A nanobody against a Betulaceae phytocyanin domain-containing protein

A histidine set in a glycine-rich loop was the most distinctive residue of the site examined on the target, a phytocyanin domain-containing protein from Betulaceae. All structures and outcomes described here came from a structure prediction model rather than from measurement, and real binding may differ.

Target sequence: MAMQITLLILMLAMPLAYGAQHTVGGTNGWTTGQDYATWAAGEKFVVGDTLLFNYDSSHKVDVVSQADYTACNTAKPTTSYQNGPTTVNLTTAGSMYFICPTSGHCAGGMKLEGPCLHSWARQEAVLHIFT

Starting nanobody sequence: QVQLQESGGGLVQAGGSLRLSCAASGSISSMNIVGWYRQAPGKLRELVAAIYKDGMLDYADSVKGRFTISRDNAKNTVYLQMNSLKAEDTAVYYCNAGRTRGGKFNAYWGQGTQVTVSS

Predicted complex (target, then binder):
């Protein structure tokens, strides 16, 4: 009884200490011709998690606005990463948008929308154990 | 709902040539990308060559100068001319196409054709 309550309290704290890492595209990594929307639908992104982008030097990872994501507009990224691999921390709930700015690559499938849930979404599952 | 069918694979001696074809069941002129990937046993699938919607070409460094990608929009067919073949080119070659509809990128893949280069 006391040990089970202690384990539940520790489990409430554990998700906040360590996030999950999501390997973008799985074993195929960050490249053209891939359906990242289908990959992302199989993931659950939560604040505190990380995204891992594996890619060669022909690619970059740009963080962009929703409008620029939709248009594949490469002119004004919020943040640009190169020389992979790249790890991106998910720090804010809501959607983040990623593209590769190499000519033709975004339109060729190198674009990702990452809807990120609040950290309490992870803790909601743990709280149901108490009830 | 685009189906892709590869053909033209087979056994060829090193230094030889082979031409792969990929027939599409729908229009390839509307695709954002058409191209070829390959996978050797125990290795990850890798890009070989692609044509983007704007006509820009993309080749893996290992095939530059030896392979040529082209397409015939009237026949809805993508080609890969492979010259100066090497043993390391042995793989299953997959045709790929993708297009955005309603904001979603959809990728289509063929079943693959085996290319074997003997020394």
């Amino acid at each position: 009884m006391a040990m089970q309550i202690t384990l539940l309290i520790l489990m409430l704290a554990m998700p906040l200490a360590y996030g999950a890492q999501h390997t973008v595209g799985g074993t195929n990594g960050w490249t053209t011709g891939q359906d990242y929307a289908t990959w992302a639908a199989g993931e659950k992104f939560v604040v505190g998690d990380t995204l891992l982008f594996n890619y060669d030097s022909s690619h970059k990872v740009d963080v962009v606005s929703q409008a620029d994501y939709t248009a594949c507009n490469t002119a004004k990224p919020t943040t640009s990463y190169q020389n992979g691999p790249t790890t991106v921390n998910l720090t804010t709930a809501g959607s983040m948008y990623f593209i590769c700015p190499t000519s033709g690559h975004c339109a060729g499938g190198m674009k990702l929308e990452g809807p990120c849930l609040h950290s309490w979404a992870r803790q909601e599952a743990v709280l149901h154990i108490f009830t | 709902q685009v189906q892709l069918q590869e053909s033209g694979g087979g056994l060829v001696q090193a230094g030889g040539s082979l031409r792969l074809s990929c027939a599409a069941s729908g229009s390839i002129s509307s695709m954002n990308i058409v191209g070829w990937y390959r996978q050797a046993p125990g290795k990850l699938r890798e890009l070989v060559a692609a044509i983007y919607k704007d006509g820009m070409l993309d080749y893996a460094d290992s095939v530059k100068g030896r392979f040529t990608i082209s397409r015939d929009n009237a026949k809805n067919t993508v080609y890969l001319q492979m010259n100066s073949l090497k043993a390391e080119d042995t793989a299953v070659y997959y045709c790929n196409a993708g297009r955005t509809r309603g904001g979603k990128f959809n990728a289509y893949w063929g079943q693959g054709t085996q290319v074997t280069v003997s020394s």

Residues were numbered sequentially along each chain, not by an antibody scheme. In the starting binder, CDR1 lay against target G33, A107 and G108, while CDR2 met target T32 and the loop from S103 to H105. CDR3 reached target G33 to D35, G108 and G109, and the binder's framework residue Y37 hydrogen-bonded to target T32. Each design was made from the best design so far and compared with it.

The first design carried D58N/F105W. Binder D58, in CDR2, had hydrogen-bonded to target H105, and binder F105, in CDR3, had rested against target G33, Q34, G108 and G109. The pair was predicted to be strongly destabilizing for binding and was dropped. The model could not place this binder with confidence. Loss of the negative charge, the greater bulk of tryptophan, or both may have been responsible.

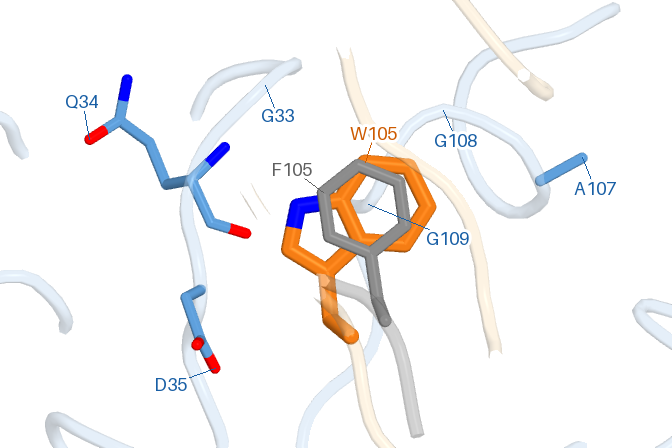
F105W, overlaid on the earlier pose near target G33, Q34, G108 and G109, with the old side chain in gray, the new one in orange and target residues in blue. The close-ups each come from a single predicted structure, whose polar contacts are dashed; some don't hold up in repeat predictions, and the text doesn't count them.

G103S/K104R altered CDR3, where binder G103 had made no steady contact and K104 had formed a salt bridge with target D35. The variant showed improved predicted binding and became the best design so far. Binder S103 lay against target Y69, a helix residue, and formed a backbone hydrogen bond with it. R104 kept the salt bridge and also touched target A37. Nearby, binder T100 gained contact with target A107, and binder G102 a backbone hydrogen bond to target K111. Serine may have steadied the loop while arginine offered a broader surface, but their contributions were not separated.

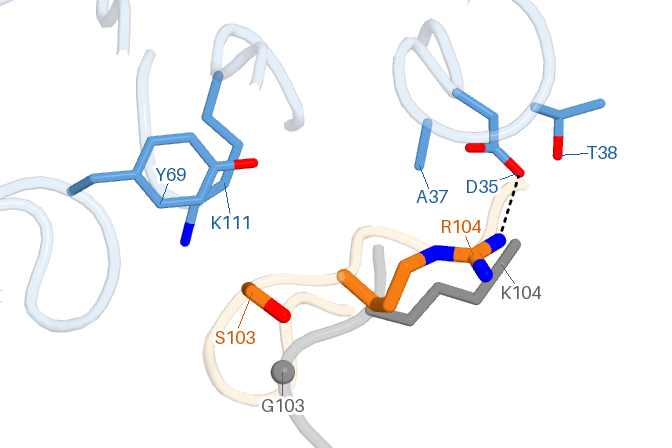
G103S and K104R with target D35, A37, T38, Y69 and K111.

F105Y added a hydroxyl to the binder ring that lay against target G33, Q34, G108 and G109. Per the model, binding moved sharply downward, and phenylalanine was retained. No reliable pose emerged. Because this mutation stood alone, it suggested a close fit against the glycine-rich loops, with little room for an extra atom or no partner for a buried polar group.

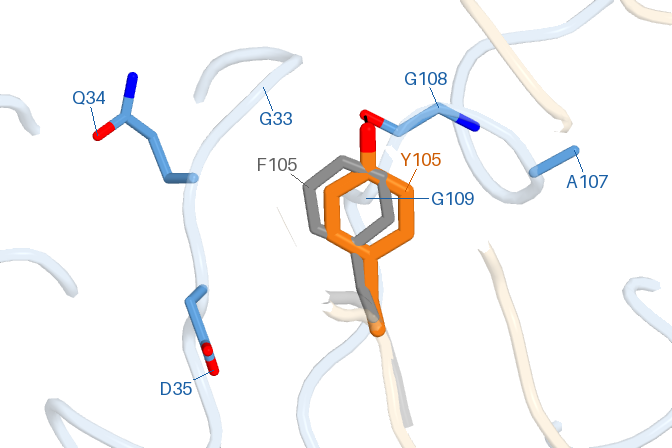
F105Y with target G33, Q34, D35, A107, G108 and G109.

D58E lengthened an acidic CDR2 side chain that by then only grazed target H105. The computed effect on binding was favorable, and the mutation was carried forward. Binder E58 formed a hydrogen bond with the histidine. The extra methylene probably let the carboxylate reach its partner more comfortably.

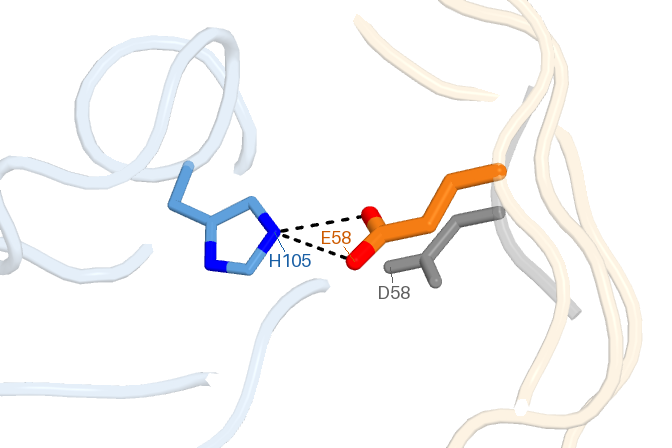
D58E with target H105.

I33S/S103P/R104S involved both CDR1 and CDR3. Binder I33 had contacted target T32 and G108, binder S103 had made the backbone hydrogen bond to target Y69, and R104 had engaged target D35 and A37. The model indicated a greatly weakened interface, and the design was set aside. Its placement on the target was uncertain. The serines removed nonpolar bulk and a positive charge, and proline restricted the backbone, so any of the three could have contributed.

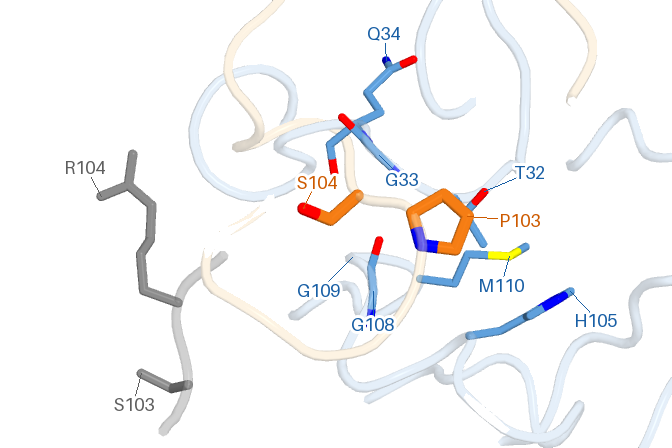
S103P and R104S, overlaid on the earlier pose, with target T32, G33, Q34, H105 and G108.

D54N/A107S changed binder D54 in CDR2, which had no steady contact, and binder A107 in CDR3, which brushed target G33 and D35. Against the best design so far, predicted binding was roughly a tie, and neither mutation was kept from this design. N54 still had no steady partner, while binder S107 hydrogen-bonded to the backbone of target G33. That bond may have done little more than replace bonds to water.

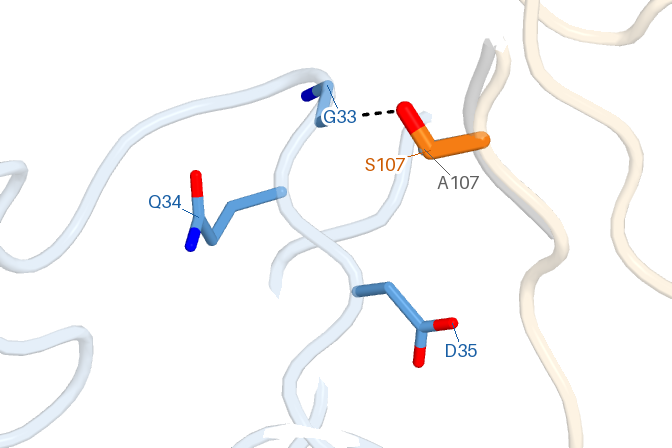
Binder A107S with target G33, Q34 and D35.

D54N/M56L/T100D combined the same mutation at position 54 with two others. Binder M56, in CDR2, had leaned on target S103, and binder T100, in CDR3, had touched target A107 and hydrogen-bonded to its backbone. The set was predicted to be strongly stabilizing for binding, and all three mutations were carried forward. N54 lightly touched target S103, and L56 preserved the packing there. D100 gave up the hydrogen bond but stayed against target A107 and formed a salt bridge with K111, on a target strand. This charge pair was the likeliest source of the gain, although it was not tested alone.

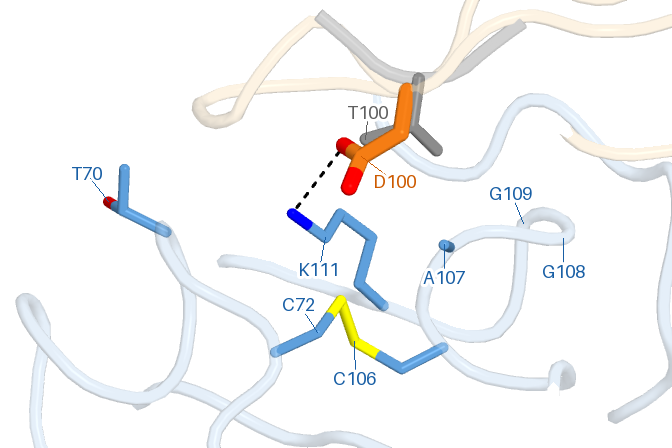
T100D with target T70, C72, A107, G108 and K111.

N32S shortened a CDR1 residue that had rested on target A107. The variant showed essentially unchanged binding in the model, so N32 stayed. Binder S32 maintained the contact and added a hydrogen bond to the backbone of target A107. Either small polar side chain appeared to suit this position, and once again an added hydrogen bond brought no clear benefit.

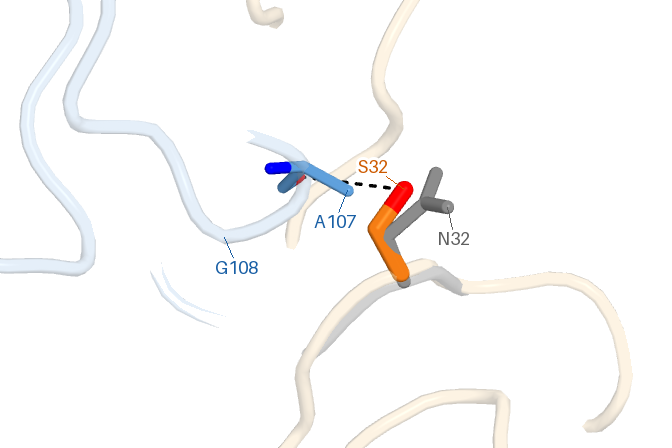
N32S with target A107 and G108.

The next design was L56D/G102Q/F105A. Binder L56 had contacted target S103, G102 had made the backbone hydrogen bond to target K111, and F105 had covered target G33, Q34, A107, G108 and G109. Modelled binding fell far below that of the best design so far, which was retained. The complex could not be modelled with confidence. Removing the aromatic ring was a plausible cause, but the new charge at position 56 and the new side chain at 102 could also have mattered.

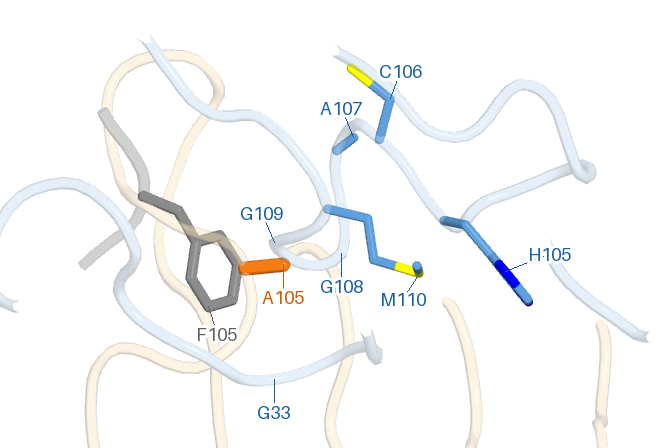
F105A, overlaid on the earlier pose, with target G33, H105, A107, G108 and G109.

E58N replaced the binder glutamate that hydrogen-bonded to target H105 with a shorter, neutral amide. The predicted effect on binding was severely detrimental, and E58 was kept. There was no dependable pose from which to read contacts. Aspartate, similar in size to asparagine, had supported a complex in earlier designs, so the negative charge probably mattered in addition to reach.

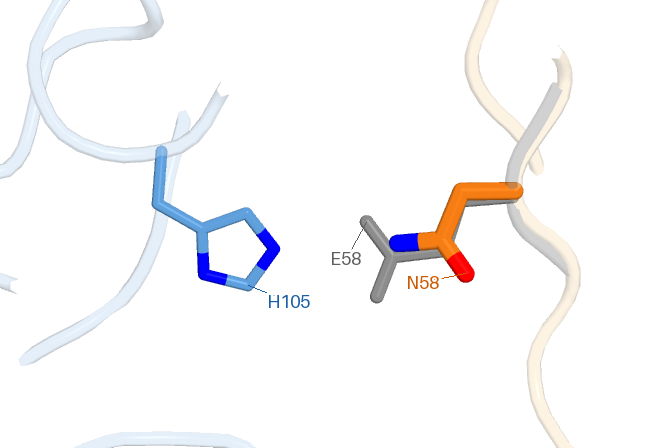
E58N, overlaid on the earlier pose, with target H105.

V34L/D100T changed binder V34, a CDR1 residue with no steady target contact, and D100, which touched target A107 and paired with target K111. The model indicated a weaker interface, and the design was not adopted. L34 made no steady contact either. T100 regained its hydrogen bond to the backbone of target A107, but the salt bridge was gone. Elsewhere, binder I33 gained contact with target T32 and binder N54 a hydrogen bond to target S103, while binder Y37 and R104 lost hydrogen bonds to target G33 and T38, respectively. The result supported a role for the salt bridge, though an indirect effect of V34L remained possible.

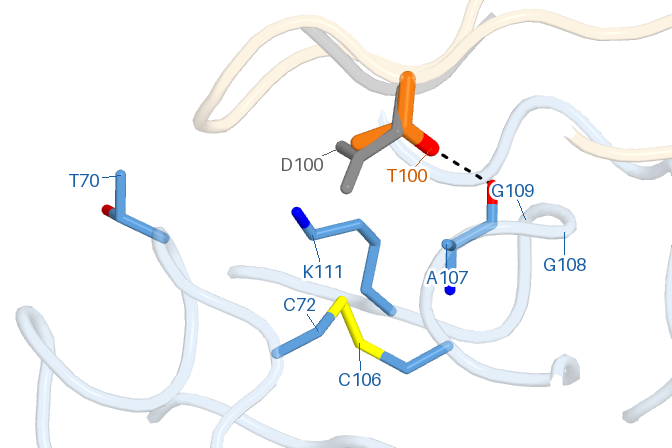
D100T with target T70, C72, A107, G108 and K111.

D100N/F105L neutralized the binder's partner for target K111 and put an aliphatic side chain in place of the ring spanning the target's glycine-rich loops. In predicted binding, the advantage went to the best design so far by a wide margin. N100 only skimmed target A107, and L105 kept target G33, G108 and G109 but lost Q34 and A107. Binder N32, R45 and G102 lost their respective contacts with target A107, Q34 and K111, while binder L44, R45 and E58 gained packing against target N54, N28 and H105. These scattered changes suggested that the binder had shifted once both charge and ring were removed.

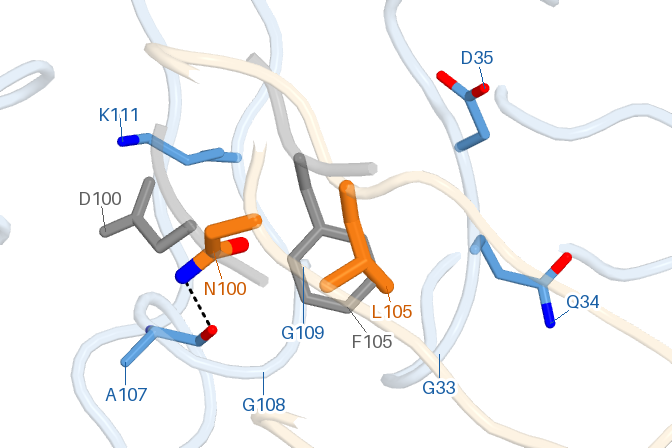
D100N and F105L with target G33, Q34, A107, G108, G109 and K111.

Y52L/D100I/F105L changed the same two CDR3 residues along with binder Y52, which lay against target G104 from CDR2. The combination was predicted to be highly destabilizing for binding and was discarded. The model found no convincing arrangement of the two proteins. Isoleucine could not pair with target K111 and the phenylalanine ring was again absent, so the result said little about Y52 itself.

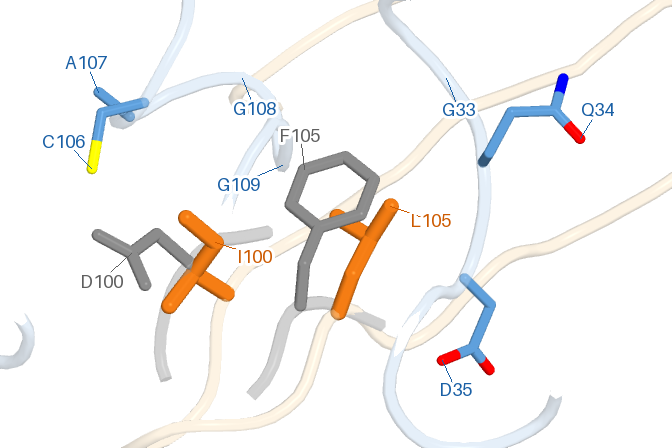
D100I and F105L with target G33, Q34, A107, G108 and G109.

N96L/F105N altered two CDR3 residues that met target G33, N96 through a hydrogen bond to its backbone and F105 as part of its wider packing. The variant showed greatly reduced predicted binding and was not kept. Its position on the target was unresolved. A nonpolar side chain had replaced a hydrogen-bonding one and a polar side chain had replaced the ring, and either could have been a mismatch.

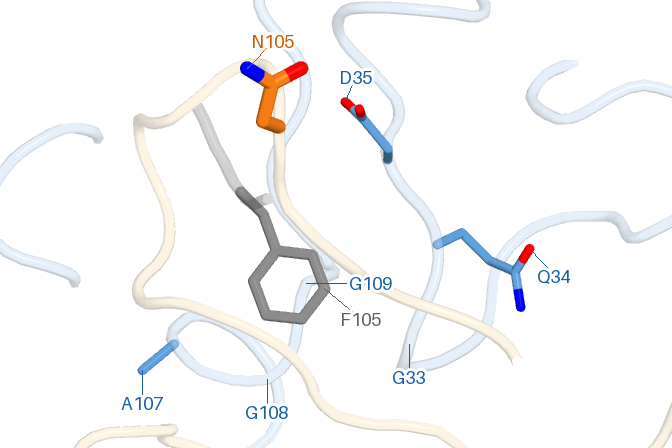
F105N, overlaid on the earlier pose, with target G33, Q34, A107, G108 and G109.

N54T/E58Y/R104H followed. Binder N54 had grazed target S103, E58 had hydrogen-bonded to target H105, and R104 had paired with target D35, touched A37 and hydrogen-bonded to T38. Per the model, binding moved steeply downward, leaving the best design so far in place. T54 had no steady contact, while Y58 and H104 made only glancing contact with target S58 and A37, respectively. Binder R45 also lost its hydrogen bond to target Q34. Losing the interactions with target H105 and D35 probably accounted for much of the decline, in unknown proportions.

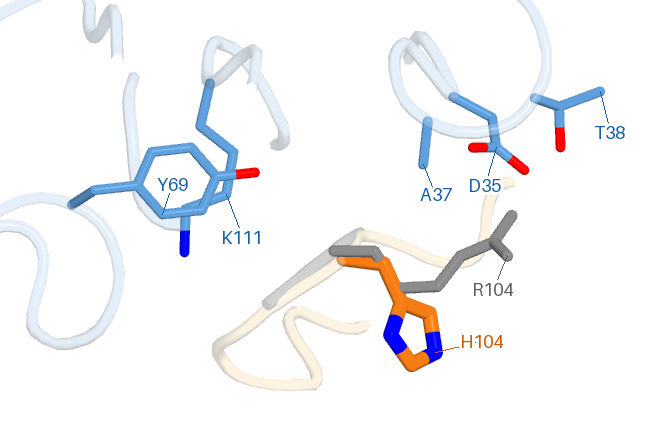
R104H with target D35, A37, T38, Y69 and K111.

G102L added a branched side chain to the CDR3 glycine that made a backbone hydrogen bond with target K111. The computed effect on binding was strongly detrimental, and glycine was retained. No trustworthy pose was obtained. Leucine may have crowded the target, or the loop may have needed a backbone conformation that glycine adopts more readily.

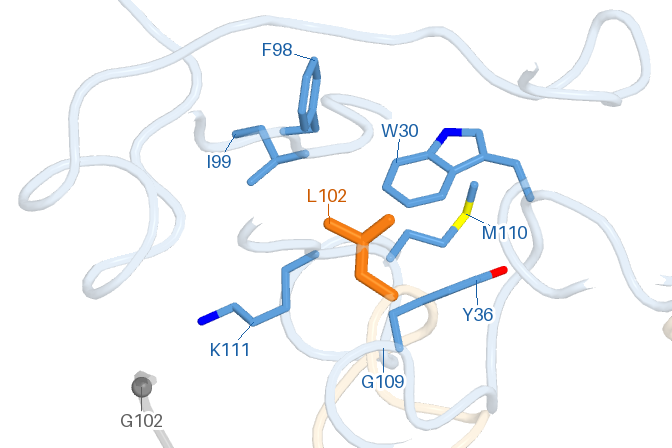
G102L, overlaid on the earlier pose, with target W30, Y36, F98, M110 and K111.

The best design overall carried D54N/M56L/D58E/T100D/G103S/K104R. Its predicted binding was far better than that of the starting nanobody, and its interface was modelled with confidence.

Final nanobody sequence: QVQLQESGGGLVQAGGSLRLSCAASGSISSMNIVGWYRQAPGKLRELVAAIYKNGLLEYADSVKGRFTISRDNAKNTVYLQMNSLKAEDTAVYYCNAGRDRGSRFNAYWGQGTQVTVSS

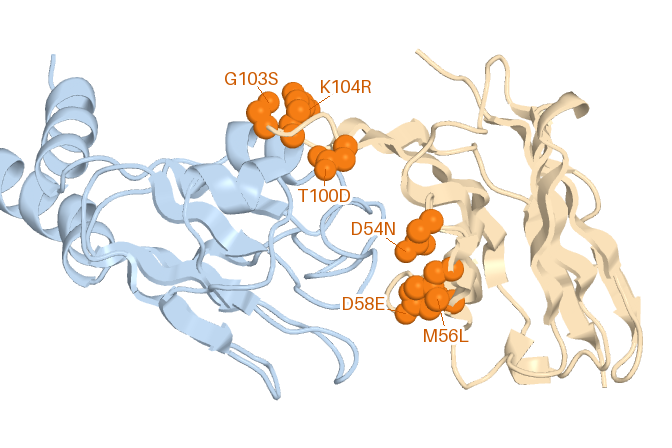
The whole final complex, with the target in pale blue, the binder in pale orange and the side chains that differ from the start as orange spheres.

Taken together, the predictions favored a binder with phenylalanine at position 105, lying across target G33, Q34 and A107 to G109, and charged side chains around it. At binder position 58 they favored an acid facing target H105, with glutamate ahead of aspartate. They also favored aspartate at 100 facing target K111 and arginine at 104 facing target D35, although both preferences were inferred from combined mutations. Glycine at binder position 102 and serine at 103 supplied backbone hydrogen bonds to target K111 and Y69. Binder N32, I33, L44, Y52 and L56 added packing, and Y37, R45 and N96 added hydrogen bonds, but their individual importance was not established.

Extra hydrogen bonds from serine at binder position 32 or 107 offered no clear predicted gain. The changes most clearly disfavored, each tested alone, were tyrosine at 105, asparagine at 58 and leucine at 102. More broadly, the predictions argued against replacing the binder's F105 or giving up the charges at 58, 100 and 104, since every design that did so fared worse.